Researcher: The target is the omega subunit of DNA-directed RNA polymerase, from the Terrabacteria group.

Target sequence: MMVKPSLDDLLKKVDSPYTLAIAAARRARMLNEGAEPLLEYEGKKPVSHALEEIYAGKITIKRSNREGIK

Starting minibinder: PSLLEFLLMPAGDRIQRRVMELLEEHPEALYSDEAMERLALEAVRDAERHYRDPIRAFAGSPEALARRIMRQIMRDLDSDAFAPEIQ

Here is the predicted structure of the unmutated complex.
Amino acid sequence: MMVKPSLDDLLKKVDSPYTLAIAAARRARMLNEGAEPLLEYEGKKPVSHALEEIYAGKITIKRSNREGIK
Amino acid sequence: PSLLEFLLMPAGDRIQRRVMELLEEHPEALYSDEAMERLALEAVRDAERHYRDPIRAFAGSPEALARRIMRQIMRDLDSDAFAPEIQ
């Protein structure tokens, strides 16, 4: 029941597994609050749907680079 | 090592994957420190089945690690540093 896109592909879009997890969680909160899905929503749970949106390139994370979480 | 560095190691990777799975089933944890801490503790205890020594060496106890993970996640869920951009 987990959506597991290629880690290498996701890491090209975000710089760490942690950043990916936070991005998905933040997007899931937006979806829970009524934001429009960016891909067709077919009964997926919000976190799984958010991961699909990130994998499809519909969501990116822009960090400020103030601290260099690397 | 820092918490974020630990999360890049195999034990931390296992924990993060489990947290994501548990959030799918319990999205209320996105809004509650207590729920997030309980969820993180479950993930840490799952990972302990295979990574007890690294977890204990890093954090001393699964409860301590779970609290650190919860605090980090909840801070970052509200931080501008992790703001998503919709394409």
């Amino acid at each position: 029941m987990m959506v597991k896109p290629s880690l290498d592909d996701l890491l090209k879009k975000v710089d760490s597994p942690y950043t990916l997890a936070i991005a998905a969680a933040r997007r899931a909160r937006m979806l829970n609050e009524g934001a429009e899905p960016l891909l067709e929503y077919e009964g997926k749970k919000p976190v799984s749907h958010a991961l699909e949106e990130i994998y499809a390139g519909k969501i990116t994370i822009k960090r400020s680079n103030r601290e260099g979480i690397k | 090592p820092s918490l974020l560095e630990f999360l890049l190691m195999p034990a931390g990777d296992r924990i993060q994957r489990r947290v994501m799975e548990l959030l799918e089933e319990h999205p209320e944890a996105l809004y509650s420190d207590e729920a997030m801490e309980r969820l993180a503790l479950e993930a840490v205890r799952d990972a302990e089945r295979h990574y007890r020594d690294p977890i204990r060496a890093f954090a001393g106890s699964p409860e301590a690690l779970a609290r650190r993970i919860m605090r980090q996640i909840m801070r970052d869920l509200d931080s501008d540093a992790f703001a998503p951009e919709i394409q």

Modeller: All structures and outcomes here are computed predictions rather than measurements, and real binding may differ.

Researcher: The first candidate changes L to Y at position 23, L to S at position 30 and F to D at position 82. How does it fare?

Modeller: It is predicted to bind far worse, so the starting design remains the parent. There, binder L23 grazes target V47, binder L30 rests against target A25 and R29, and binder F82 nestles among target Y18, T19, I22 and I69. The candidate cannot be placed reliably on the target. Losing hydrophobic contact is a plausible cause, but no single substitution can be blamed.

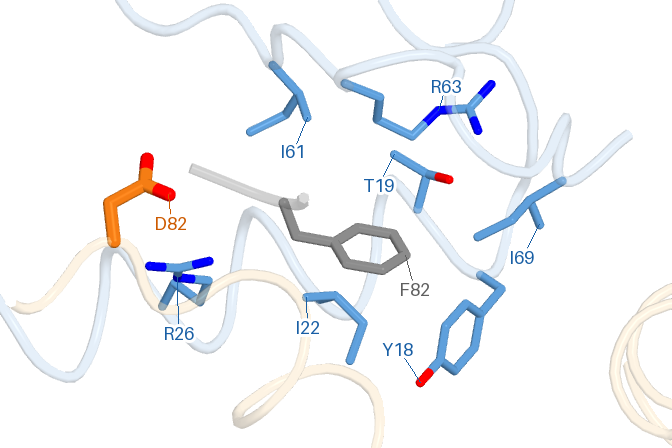
F to D at position 82, overlaid on the parent's pose, with the old side chain gray, the new one orange and target residues including Y18, T19 and I22 blue. These views use one predicted model apiece and draw its polar contacts as dashes; the text goes by what most predictions agree on, which may be fewer bonds.

Researcher: What about L to V at position 77, in helix 5?

Modeller: That underperforms badly in silico. Binder L77 lies against target A25 and R26, and its backbone hydrogen bonds to target R26 and R29. With valine, no dependable binding arrangement emerges. Being shorter and less suited to a helix, it may fail to fill leucine's space.

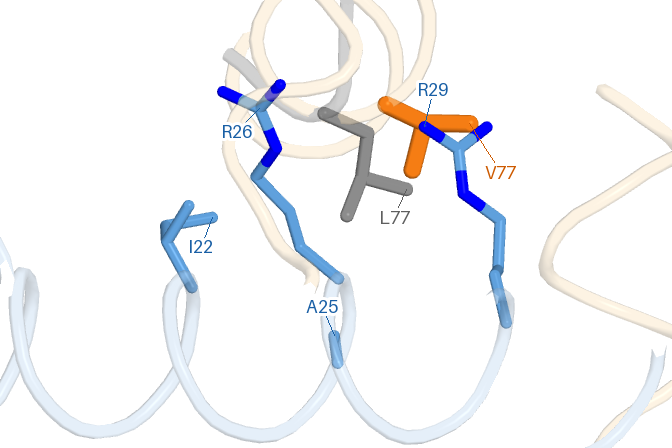
L to V at position 77, overlaid on the parent's pose, beside target I22, A25, R26 and R29.

Researcher: And L to Y at position 77?

Modeller: Predicted binding is again far worse, and the binder's placement is again uncertain. Since both a smaller side chain and a bulky aromatic one fail, the surface around target A25 and R26 seems to need something close to leucine's shape.

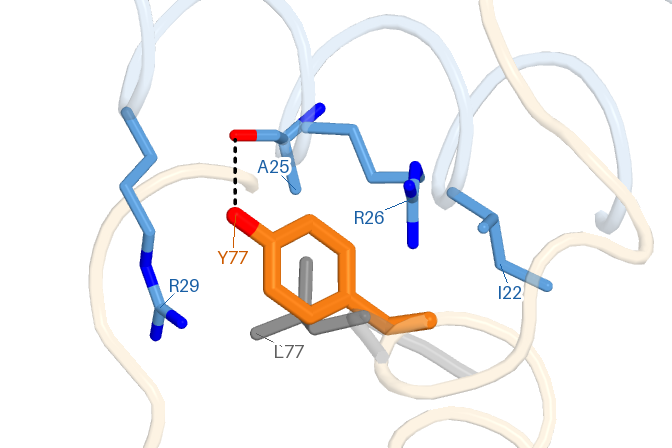
L to Y at position 77, with target I22, A25, R26 and R29.

Researcher: What comes of L to N at position 8, Q to M at position 16 and I to L at position 69?

Modeller: This candidate is predicted to bind far better and becomes the parent. In helix 2, binder Q16 touches target Y18 and hydrogen bonds to its backbone, whereas M16 lies across target P17 and Y18, whose rings plausibly suit a flexible, nonpolar side chain. Binder L8 leans on target P17, while N8 only brushes target S16 and P17. Binder position 69 goes from no lasting contact to a faint one with target Y18. The credit belongs to the three together.

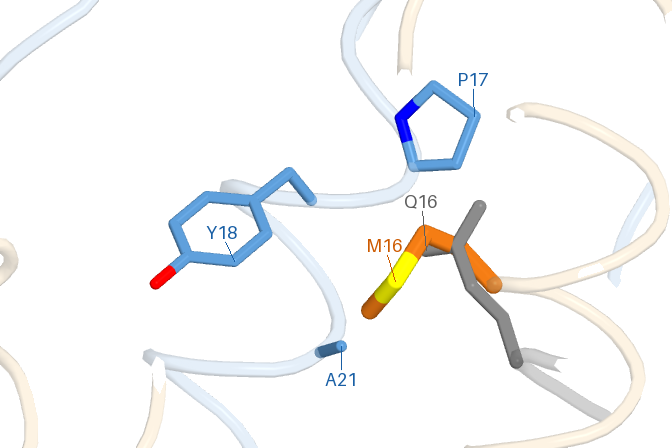
Q to M at position 16, with target P17, Y18 and A21.

Researcher: One turn along helix 2, how does M to L at position 20 do?

Modeller: It outperforms the parent in silico and is carried forward. The methionine contacts target L7, P17, L20 and A21; the leucine contacts target L20, A21 and L51. A compact, less flexible side chain may settle more readily into this hydrophobic patch. Elsewhere, binder F82 gains a backbone hydrogen bond with target K62, while binder D13 eases away from target P17.

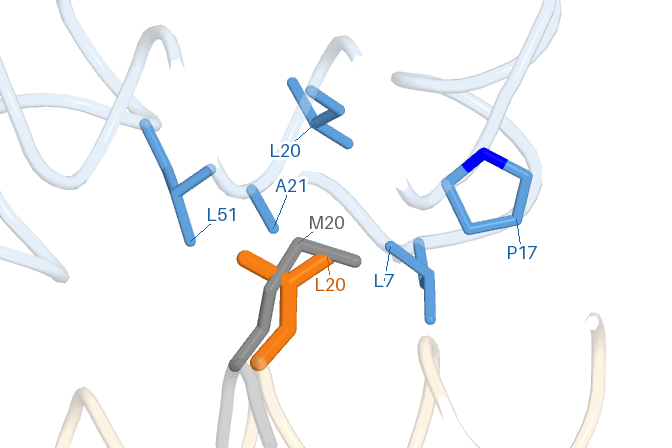
M to L at position 20, with target L7, P17, L20, A21 and L51.

Researcher: And L to F at position 20?

Modeller: It is predicted to bind much worse, so leucine stays. The ring keeps leucine's partners and adds target L7, but binder L23 and E24 lose their packing against target V47 and S48, respectively. The extra bulk probably shifts helix 2 at its neighbours' expense.

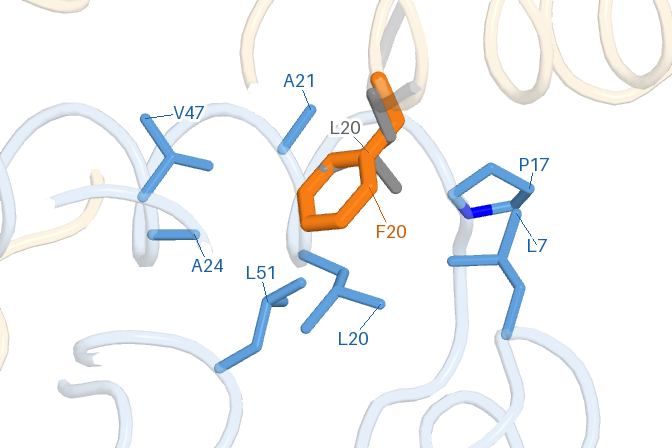
L to F at position 20, with target L7, L20, A21, V47 and L51.

Researcher: What does A to D at position 83, in the loop before the binder's strand, do?

Modeller: Predicted binding is about the same, and the parent stays. Both residues make a backbone hydrogen bond with target K62. Aspartate gives up alanine's packing against that lysine and forms a salt bridge with target R26. The charge pair may only just repay the lost contact and the cost of shedding water.

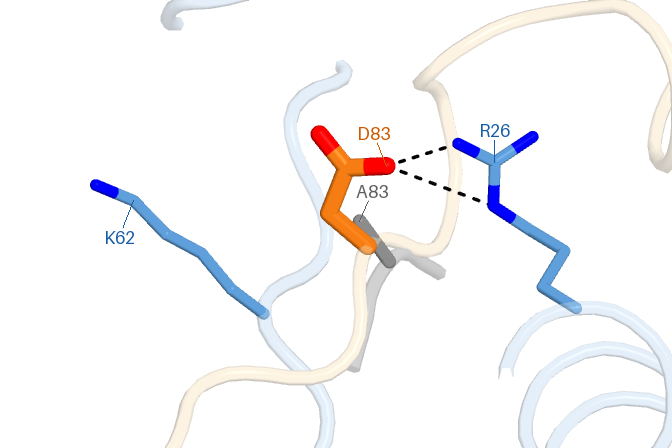
A to D at position 83, with target R26 and K62.

Researcher: How about D to Y at position 76, in helix 5?

Modeller: The candidate underperforms in silico. Binder D76 hydrogen bonds to target Y18, sits against target Y18 and I22, and reaches target R26 through its backbone. Tyrosine trades all that for contact with target I69. Binder Q72 and I73 also lose interactions with target Y18, suggesting that a large ring cannot fit where the small polar group does.

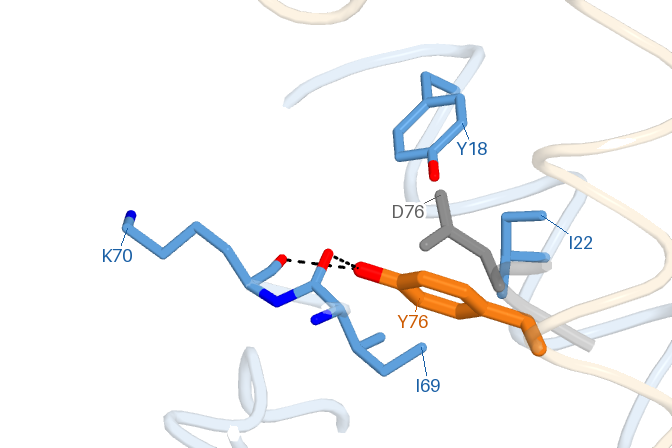
D to Y at position 76, with target Y18, I22, I69 and K70.

Researcher: In the same helix, what about L to F at position 69?

Modeller: It comes out level in silico and is not kept. Binder L69 only skims target Y18, and phenylalanine finds no lasting partner. Some contacts shift elsewhere, but this position appears too peripheral for the larger side chain to matter.

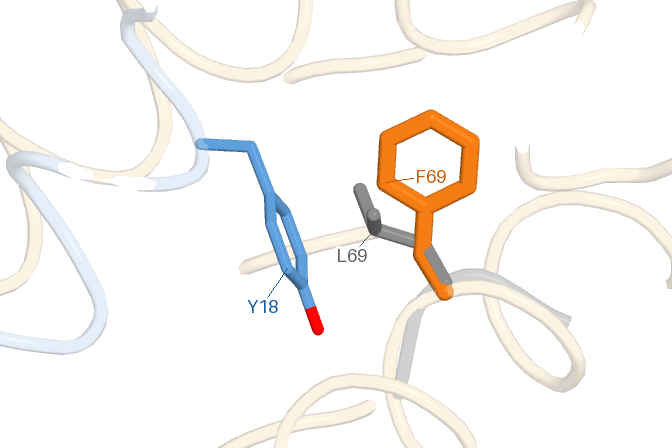
L to F at position 69, with target Y18.

Researcher: What happens with F to D at position 82 on its own?

Modeller: It is predicted to bind worse. Binder F82 covers target Y18, T19 and I22, whereas aspartate merely grazes target K62. The backbone hydrogen bonds from binder positions 82 and 83 to that lysine also disappear. The ring likely anchors the loop on a largely nonpolar patch, which a short, charged side chain cannot do.

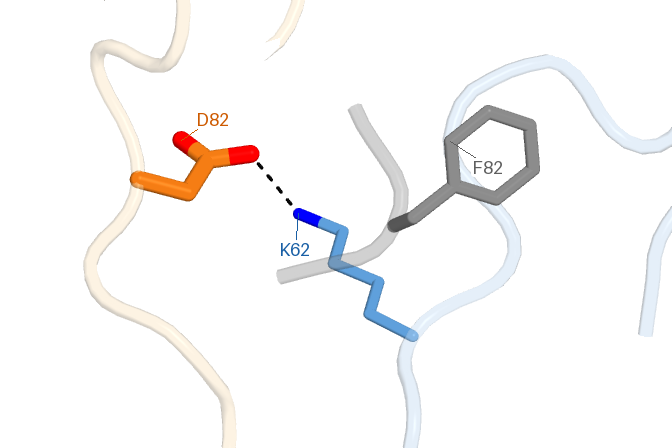
F to D at position 82, with the parent overlaid on the new pose, beside target K62.

Researcher: And D to I at position 13, early in helix 2?

Modeller: In silico, it underperforms the parent. Isoleucine presses against target P17, which aspartate hardly reaches. Yet binder F82 loses contact with target Y18, and binder F82 and A83 lose their backbone bonds to target K62. The local contacts don't explain the result, and the link to those losses is unclear.

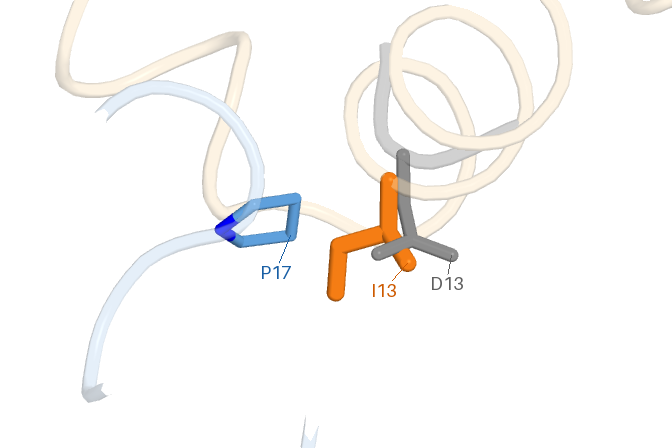
D to I at position 13, with target P17.

Researcher: How does L to V at position 30, in helix 3, compare?

Modeller: Predicted binding hardly changes, and leucine is retained. Valine preserves the contacts with target A25 and R29, including the backbone hydrogen bond to that arginine. Either aliphatic side chain seems able to cover this spot.

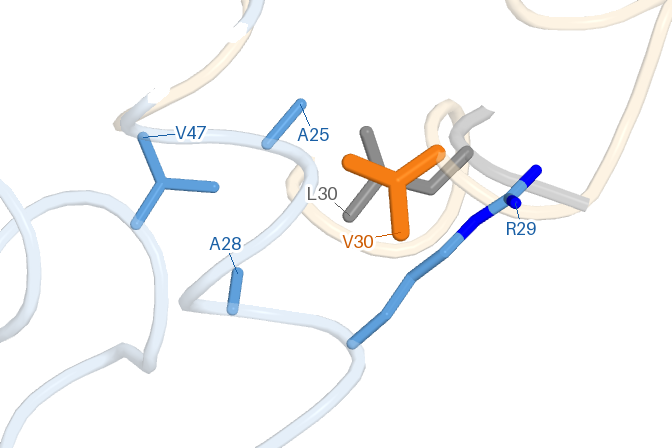
L to V at position 30, with target A25, A28, R29 and V47.

Researcher: What about combining L to F at position 7, R to K at position 17 and D to S at position 76?

Modeller: The candidate roughly ties in silico, so the parent stands. Binder L7 touches target Y18, while phenylalanine has no persistent partner. At binder position 17, lysine loses arginine's salt bridge to target D8, keeps target L7 and adds target L11 and P17. Binder S76 preserves aspartate's contacts, including the hydrogen bond to target Y18. That hints that a small polar residue suffices, though the substitutions could offset one another.

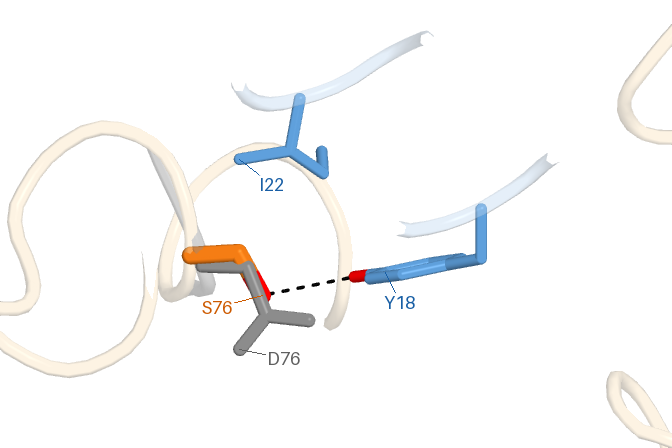
D to S at position 76, with target Y18 and I22.

Researcher: And M to W at position 16, L to A at position 69 and L to E at position 77?

Modeller: Together they are predicted to bind far worse. Binder W16 adds target A21 to methionine's contacts, and binder A69 loses the faint touch on target Y18. Binder E77 forms a salt bridge with target R29 but gives up leucine's packing against target I22, A25 and R29. That loss fits the sensitivity of position 77, although tryptophan's bulk may also contribute.

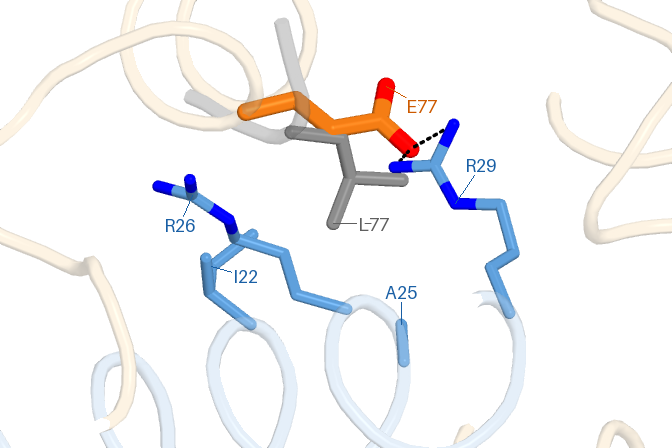
L to E at position 77, with target I22, A25, R26 and R29.

Researcher: In helix 1, what does L to N at position 4 do?

Modeller: It is predicted to bind better and becomes the parent. Leucine rests on target Y18; asparagine instead hydrogen bonds to the backbone of target E67 and lies against target G68 and I69. Binder L7 also gains contact with target I69, and binder N8 bonds to the backbone of target G68. The amide seems to help helix 1 engage the target's tail, where exposed backbone offers polar partners.

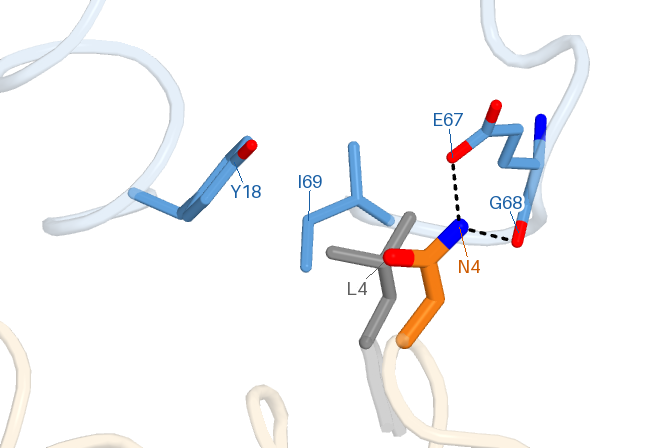
L to N at position 4, with target Y18, E67, G68 and I69.

Researcher: One turn along, how about N to M at position 8?

Modeller: There is little difference in silico, and asparagine stays. Binder N8 hydrogen bonds to the backbone of target G68 and K70, while methionine only brushes target S16. Those particular bonds appear dispensable, perhaps because water competes well for the end of a chain.

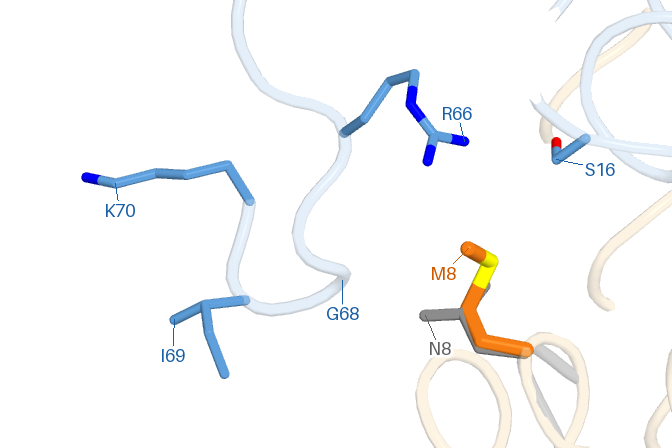
N to M at position 8, with target S16, G68, I69 and K70.

Researcher: What follows from N to L at position 4, Y to F at position 31 and I to P at position 86?

Modeller: The candidate underperforms by a wide margin in silico. Binder position 4 leaves the target's tail and returns to target Y18, undoing a favorable substitution. Binder F31 still touches target R29 and N32 but lacks tyrosine's hydrogen bond to the latter. Binder P86 keeps isoleucine's contact with target L38, though proline may strain the strand. The shares of positions 31 and 86 cannot be separated.

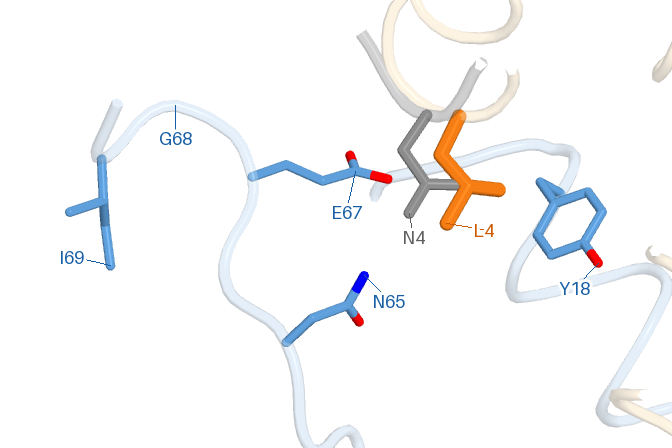
N to L at position 4, with target Y18, E67, G68 and I69.

Researcher: And D to N at position 76?

Modeller: It is predicted to bind about as well as the parent and is not adopted. Like aspartate, asparagine hydrogen bonds to target Y18 and touches target I22. Size and hydrogen bonding therefore seem to matter more here than charge.

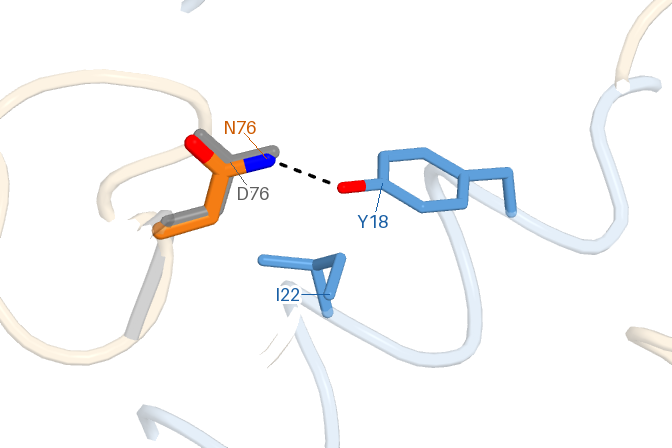
D to N at position 76, with target Y18 and I22.

Researcher: Which design ranks best overall?

Modeller: The one carrying L to N at positions 4 and 8, Q to M at position 16, M to L at position 20 and I to L at position 69. It is predicted to bind far better than the start, with a confidently modelled interface.

Its sequence: PSLNEFLNMPAGDRIMRRVLELLEEHPEALYSDEAMERLALEAVRDAERHYRDPIRAFAGSPEALARRLMRQIMRDLDSDAFAPEIQ

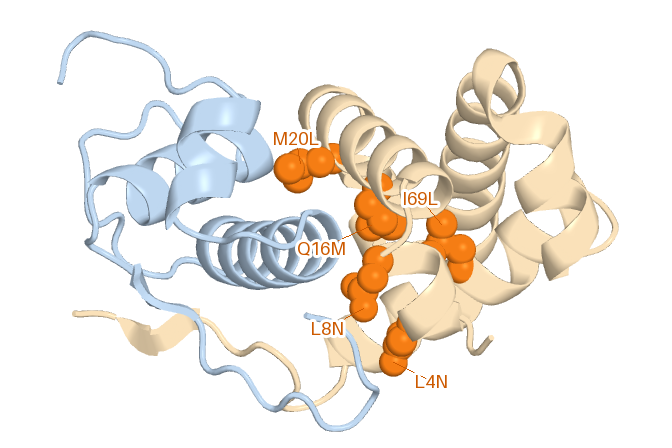
The final complex, with the target pale blue, the binder pale orange and side chains that differ from the start as orange spheres.

Researcher: So what does this target want from a binder?

Modeller: The predictions favor well-fitted hydrophobic side chains: leucine at binder position 77 against target I22, A25 and R29, leucine at position 20 against target L20, A21 and L51, and phenylalanine at position 82 over target Y18, T19 and I22. Methionine at position 16 suits target P17 and Y18, though its benefit is seen only in combination. They also favor asparagine at position 4 for the target's tail, and a small hydrogen-bonding residue at position 76 for target Y18, while the binder's end pairs with the backbone of target K58, T60 and K62.

Binder positions 8, 30, 69 and 83 tolerate the single substitutions tried. The predictions argue against aromatic bulk at positions 20, 76 and 77, valine at 77, isoleucine at 13, and trading a hydrophobic anchor for a charge at 82 and probably 77.